Q: The target is a DUF3795 domain-containing protein from unclassified Candidatus Cloacimonadota, possibly just one domain of it: MAKLLSACGLDCPTCECYLATISNDPEQKADIAKRWSTNYHAEIKAEDINCEGCMSTGKRFSWTEQCPIRACVVAKGYENCSQCADFPCPTNQFLYDAVPAAKLNIEELRK

The starting binder is a nanobody, numbered sequentially along its chain: EVQLVESGGGLVQAGGSLRLSCVASGITSGGHANAWYRQPPGNERDWVATIHFPFLYYADSVKGRFTVSRDNAKNTLYLQMNSLEPEDTATYYCWDPWNNIWGQGTLVTVSS

Modelled complex:
């Protein structure tokens, strides 16, 4: 499967929520929901575990609406940060410090 | 005006624990601190941990010892630091990528 990049350059097929959505595996979704509810002090149910990518027109996990990078990309009408003349910027620096691979994915698109 | 205030720093012996808090005030919709950085004395600011839901990320030097978390109801970001080492001595800052602002910092000193 080709890479499916999020707004920031994360590869969605590496995300357990995406994989559980594609496989439509109720046990996997229940496990994710339990772990995320504990780790983030939230009530996440198995039926909430749906995401086809943060820039997808399909299902997206609800907390994608809370991402500052996605919000910027959407407001500018881009598909991801590769189309922004100001890349990289303070808004996306926190992610690239944590996940350099996401930055490399965006840089590859800018070539 | 959005402001971030870190607290919970102090002097602790090696092996000890501290819990840092980062409280935001004046937050409008969508603004949240989500990352911790630290600046050791005489050095540059280094990344420590990020909570970017659904992901938790940690620098290799703190994995297994530090836990980042967030209480959205209190608009507070936390860093639980266990098994502290002298190398963890630094001023710790929180970062808000919505507003592009740093907190003022809280000093953590770990004595040997």
């Amino acid at each position: 499967m080709a890479k499916l990049l999020s707004a920031c350059g994360l590869d969605c097929p590496t995300c357990e929520c995406y994989l559980a959505t594609i496989s439509n595996d109720p046990e996997q979704k229940a496990d994710i929901a339990k772990r995320w509810s504990t780790n983030y002090h939230a009530e996440i149910k198995a039926e909430d575990i749906n995401c086809e990518g943060c820039m997808s027109t399909g299902k997206r996990f609800s907390w994608t609406e809370q991402c500052p990078i996605r919000a910027c990309v959407v407001a500018k009408g881009y598909e991801n940060c590769s189309q922004c003349a100001d890349f990289p910027c303070p808004t996306n620096q926190f992610l690239y410090d944590a996940v350099p691979a996401a930055k490399l994915n965006i840089e590859e698109l800018r070539k | 005006e959005v402001q971030l205030v870190e607290s919970g720093g102090g002097l602790v012996q090696a092996g000890g624990s501290l819990r840092l808090s980062c409280v935001a005030s004046g937050i409008t919709s969508g603004g949240h601190a989500n990352a911790w950085y630290r600046q050791p004395p005489g050095n540059e600011r280094d990344w420590v941990a990020t909570i970017h839901f659904p992901f938790l990320y940690y620098a290799d030097s703190v994995k297994g010892r530090f836990t980042v978390s967030r209480d959205n109801a209190k608009n507070t970001l936390y860093l639980q630091m266990n098994s502290l080492e002298p190398e963890d001595t630094a001023t710790y800052y929180c970062w808000d990528p919505w507003n592009n602002i740093w907190g003022q910092g809280t000093l953590v000193t770990v004595s040997s």

Where do they meet?

A: The site is mostly helical, including the target's Trp36, Tyr40, Trp63 and Phe94. The nanobody approaches with its CDR loops and some framework. All structures here are models, so every effect on binding is a prediction, not a measurement. Each variant is compared with the template, the best design so far.

Q: What does F53P/L56F/P97L do?

A: It scores far below the template. Binder Phe53 normally lies among target Trp36, Tyr40, Ile44, Phe61 and Trp63, and proline probably cannot fill that hydrophobic space. However, the variant has no reliable pose, so the cause is uncertain.

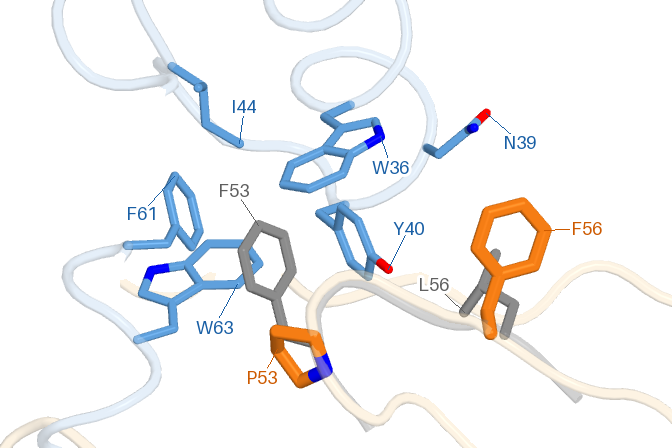
F53P and L56F near target Trp36, Tyr40 and Trp63, with old side chains gray, new ones orange and target residues blue. Dashes in these pictures mark polar contacts in a single prediction; a bond that most other predictions lack is treated as absent in the text.

Q: And T50K/F53L/Y57S?

A: This is computed to be strongly unfavorable, again without a dependable pose. In the template, binder Thr50 meets target Phe94 and binder Tyr57 covers target Ala98 and Val99. A charge or a small polar group may suit those nonpolar surfaces poorly.

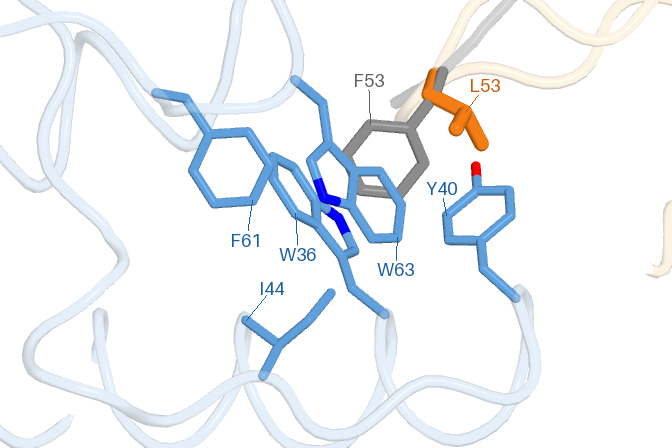
F53L near target Trp36, Tyr40 and Trp63, with the variant laid onto the earlier design's pose.

Q: How about G31L in CDR1?

A: It scores level with the template and is not kept. Neither glycine nor leucine makes lasting contact with the target.

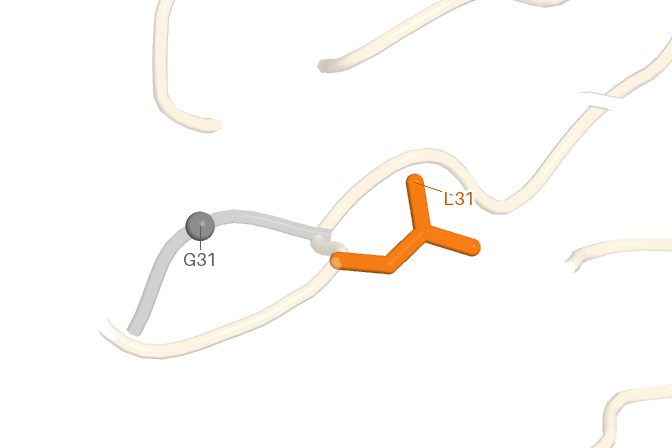
G31L, with the old binder laid onto the new pose and no target residue close enough to draw.

Q: What comes of Y57W/P97Y/N100G?

A: A weaker binder is expected. Binder Trp57 reaches further, adding target Leu10 and Leu95, and binder Tyr97 keeps proline's partners. But binder Gly100 has no side chain to preserve the hydrogen bond to target Thr91, a loss that may contribute.

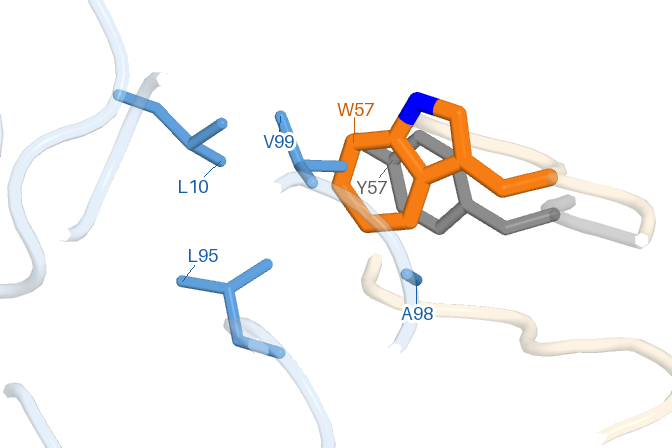
Y57W beside target Leu10, Leu95, Ala98 and Val99.

Q: What about F53W alone?

A: The computed effect is about neutral, so the template stands. The larger ring keeps target Tyr40 and Trp63 but leaves Trp36, Ile44 and Phe61. Extra bulk apparently adds nothing here.

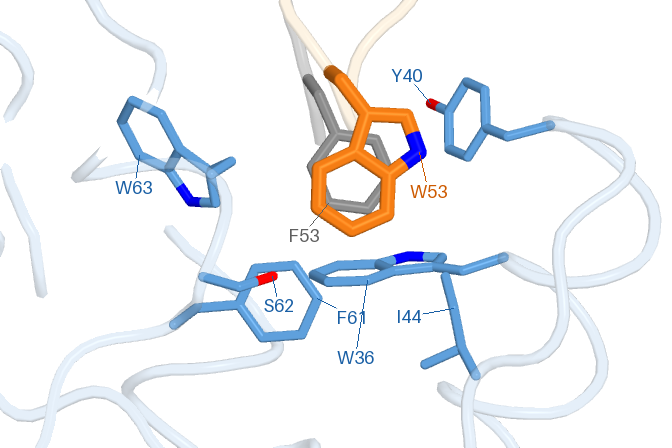
F53W among target Trp36, Tyr40, Phe61 and Trp63.

Q: And N100R in CDR3?

A: It is computed to be favorable and becomes the template. Arginine retains asparagine's hydrogen bond to target Thr91 and also rests against target Pro90. Its long carbon chain and polar tip plausibly let it do both jobs.

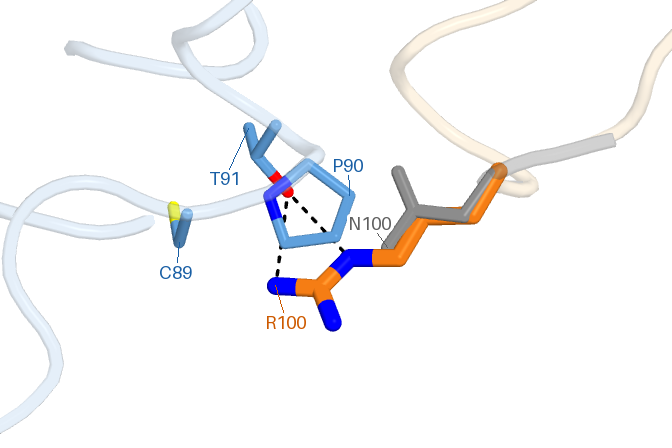
N100R beside target Pro90 and Thr91.

Q: How does P54I/P97L/R100L fare?

A: It is expected to be a much weaker binder. Binder Ile54 and Leu97 keep the old contacts, but Leu100 loses target Pro90 and cannot hydrogen-bond to Thr91 through its side chain. Binder Phe53 also leaves target Trp36 and Tyr40, so several causes are possible.

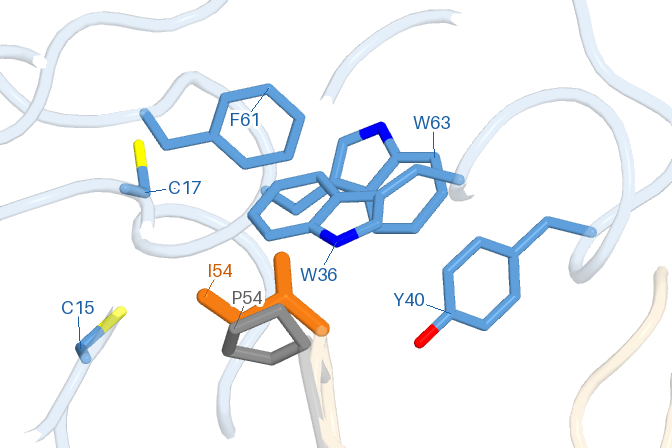
P54I near target Trp36, Tyr40 and Trp63.

Q: What happens with N34D/P54R?

A: The pair scores far below the template. Binder Arg54 touches target Trp36 and Tyr40 but loses the backbone hydrogen bond to Tyr40, while binder Asp34 sits against target Phe94. Either charge may be costly among aromatic rings.

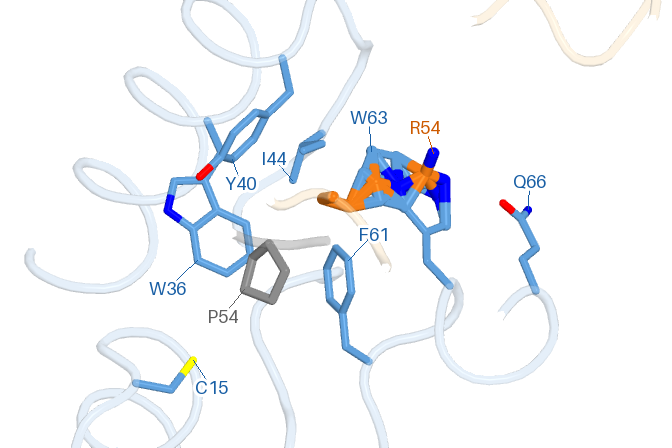
P54R near target Trp36, Tyr40 and Trp63.

Q: And P54A/L56H/Y57N?

A: These are computed to be very unfavorable together. Binder Ala54 loses the bond to target Tyr40, and binder His56 gives up leucine's contact with that ring. Binder Asn57 bonds to the backbone of target Ala98 but leaves Val99. New polar contacts seem not to repay the lost packing.

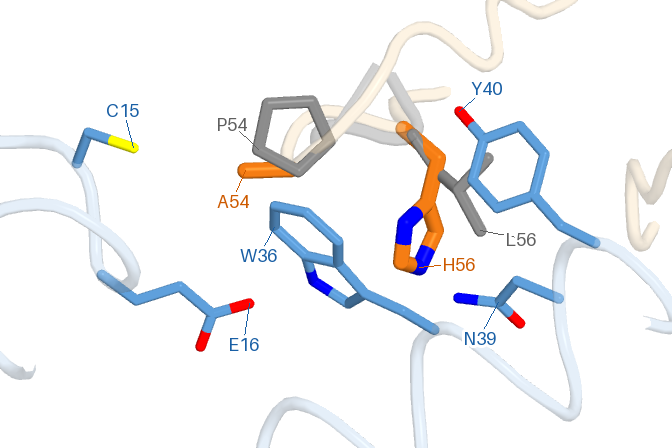
P54A and L56H near target Trp36, Asn39 and Tyr40.

Q: What of P54H/Y57R?

A: It scores below the template. Binder His54 adds target Cys15 but drops the bond to Tyr40, and binder Arg57 keeps target Ala98 without Val99. Either loss could matter.

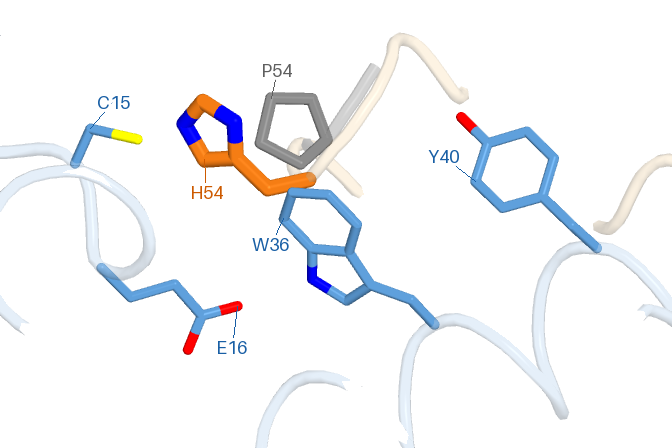
P54H near target Cys15, Trp36 and Tyr40.

Q: How does G31L/P54G do?

A: A stronger binder is expected, and both mutations enter the template. Binder Gly54 only grazes the target, but the backbone of binder Phe53 now bonds to target Tyr40, and binder Ile51 meets target Asn39 and Tyr40. Leu31 still has no steady contact and was neutral alone, so the likelier cause is glycine letting CDR2 settle differently.

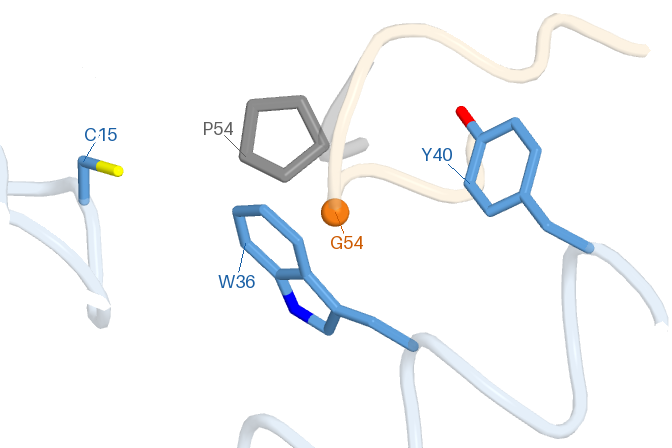
P54G near target Cys15, Trp36 and Tyr40.

Q: And N34G/F53L/F55L?

A: This scores above the template and replaces it. Binder Leu53 leaves target Trp36 but holds Trp63, Thr64, Cys67 and the bond to Tyr40. Binder Leu55 trades target Cys15 for Glu16 and Trp36, while binder Gly34 merely brushes target Phe94. The binder's His32 gains target Tyr40 and Trp63. Smaller side chains may let the loops sit closer, though no single mutation can be credited.

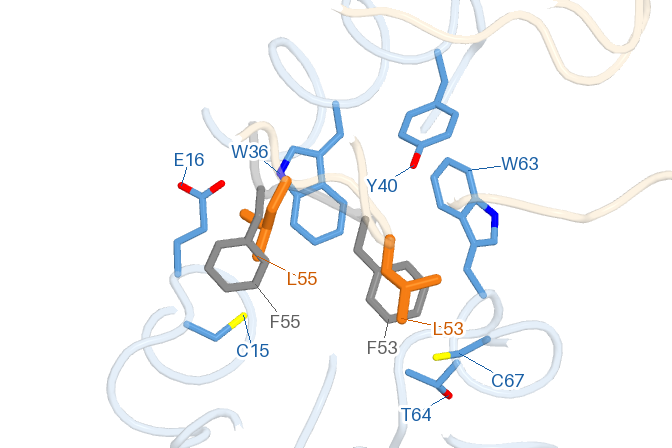
F53L and F55L near target Glu16, Trp36, Tyr40 and Trp63.

Q: What does S29L/T50R/R100Y give?

A: It is expected to be a far weaker binder, and no trustworthy pose emerges. The template's Thr50 bonds to the backbone of target Phe94 and touches Ala98. Arginine may be too long there, as lysine may have been, but neither appears alone.

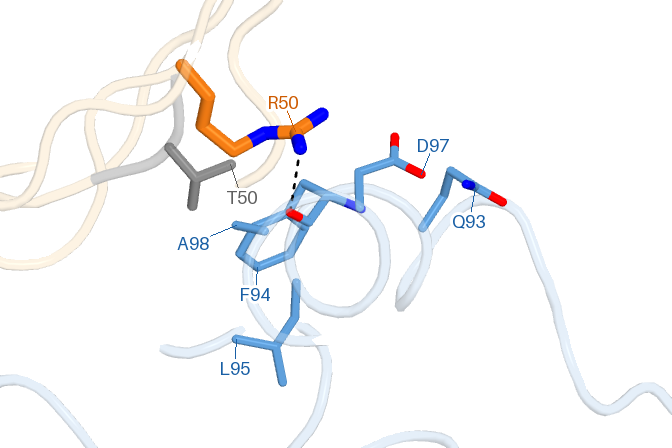
T50R near target Phe94, Asp97 and Ala98.

Q: How about H32N/G54P?

A: The computed effect is strongly unfavorable. Binder Asn32 bonds to target Gln66 but loses histidine's contacts with Tyr40 and Trp63. In this template, binder Gly54 makes backbone hydrogen bonds to target Trp36, Asn39 and Tyr40. Proline, rigid and lacking an amide hydrogen, keeps only the bond to Tyr40.

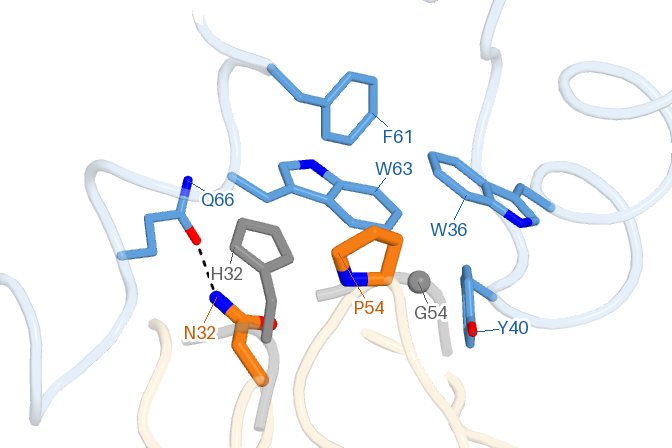
G54P and H32N near target Trp36, Tyr40, Trp63 and Gln66.

Q: And H32N/G54A/Y57F?

A: This too scores far below the template. Binder Phe57 preserves tyrosine's contacts, but Asn32 again leaves the target's rings, and Ala54 loses the bonds to target Trp36 and Asn39. Even a methyl group may disturb this turn, although H32N could explain both results.

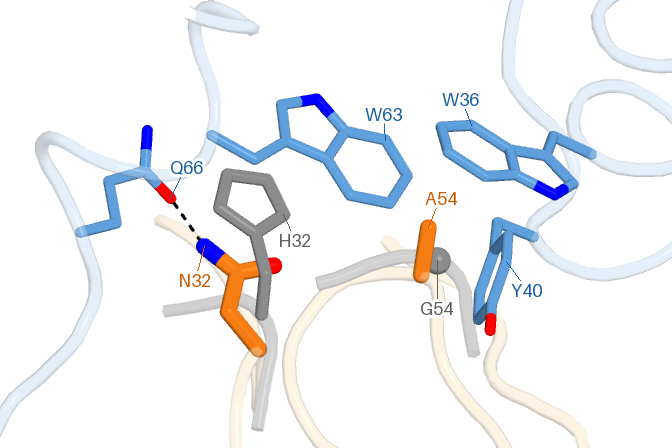
G54A and H32N near target Trp36, Tyr40, Trp63 and Gln66.

Q: What does L53M change?

A: It scores about the same, and leucine stays. Methionine loses target Thr64 but keeps Trp63, Cys67 and the backbone bond to Tyr40, suggesting that another flexible hydrophobic side chain serves equally well.

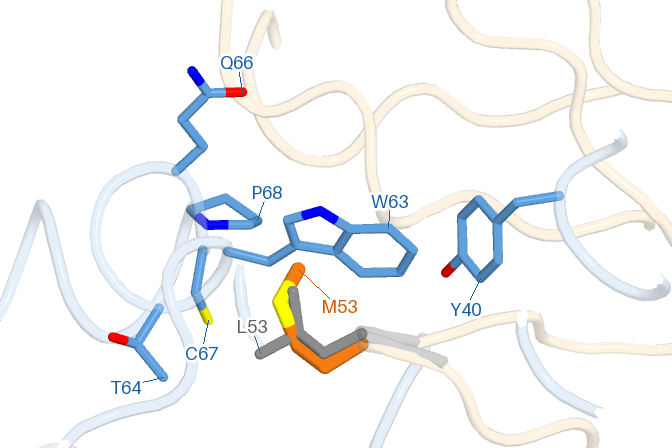
L53M near target Tyr40, Trp63, Thr64 and Cys67.

Q: What about H32L/L56G?

A: It is expected to be a weaker binder. Binder Leu32 keeps histidine's contacts, but Gly56 only skims target Asn39, where leucine rested. Binder Gly54 also loses its bonds to target Trp36 and Tyr40, so Leu56 may help hold the turn in shape.

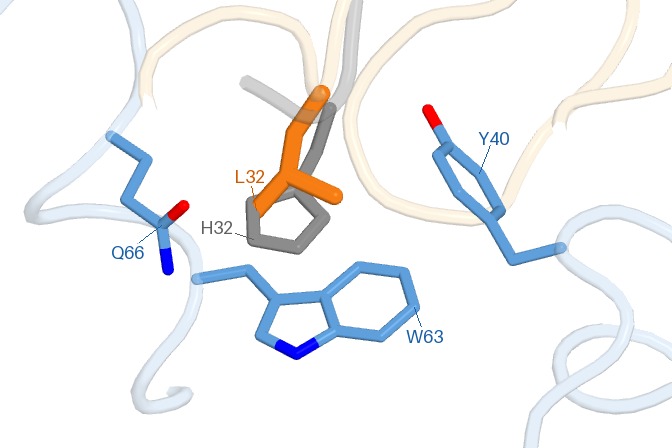
H32L beside target Tyr40, Trp63 and Gln66.

Q: And L53V/L55T/P97E?

A: The combination is computed to be highly unfavorable. Binder Val53 keeps the backbone bond but no longer reaches target Trp63, Thr64 or Cys67, and binder Thr55 has no steady contact. Binder Glu97 puts a charge against target Pro68 and Phe94. Both short side chains and a poorly placed charge could contribute.

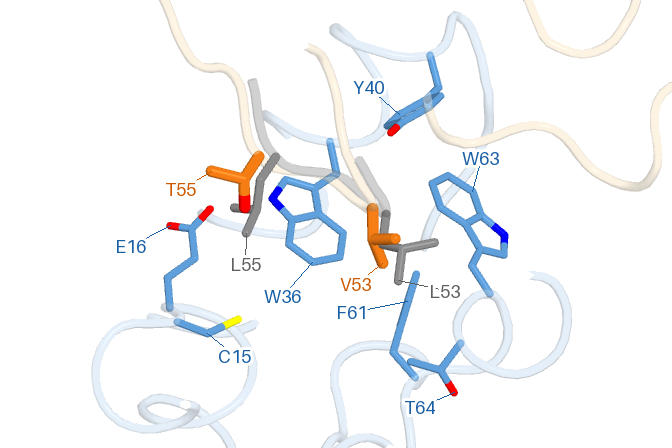
L53V and L55T near target Glu16, Trp36, Tyr40 and Trp63.

Q: Which design comes out best?

A: The one carrying G31L/N34G/F53L/P54G/F55L/N100R, which scores far above the start and has a confidently predicted interface: EVQLVESGGGLVQAGGSLRLSCVASGITSGLHAGAWYRQPPGNERDWVATIHLGLLYYADSVKGRFTVSRDNAKNTLYLQMNSLEPEDTATYYCWDPWNRIWGQGTLVTVSS

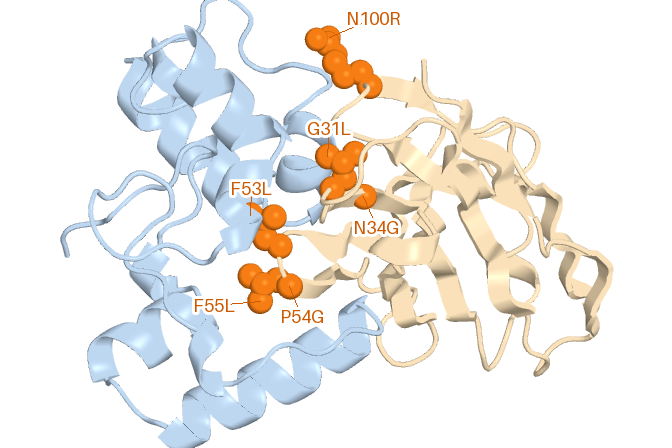
The final complex, with the target pale blue, the binder pale orange and side chains that differ from the start as orange spheres.

Q: So what does this target want from a binder?

A: The predictions favor a CDR2 turn whose backbone bonds to target Trp36, Asn39 and Tyr40. That points to glycine at binder position 54, flanked by leucine or methionine at 53 and leucines at 55 and 56, with binder His32 against target Tyr40 and Trp63.

Around target Phe94, Ala98 and Val99, they favor compact Thr50 and Pro97 and an aromatic residue at 57 in the binder. Binder Tyr37 bonds to target Asp97, binder Trp98 covers target Gln66 to Pro68, and position 100 does best with arginine reaching target Pro90.

They argue against side chains at 54, short ones at 53, 55 and 56, and charges against the nonpolar patches at 34, 50, 57 and 97. These warnings come from combined mutations, so each is an inference.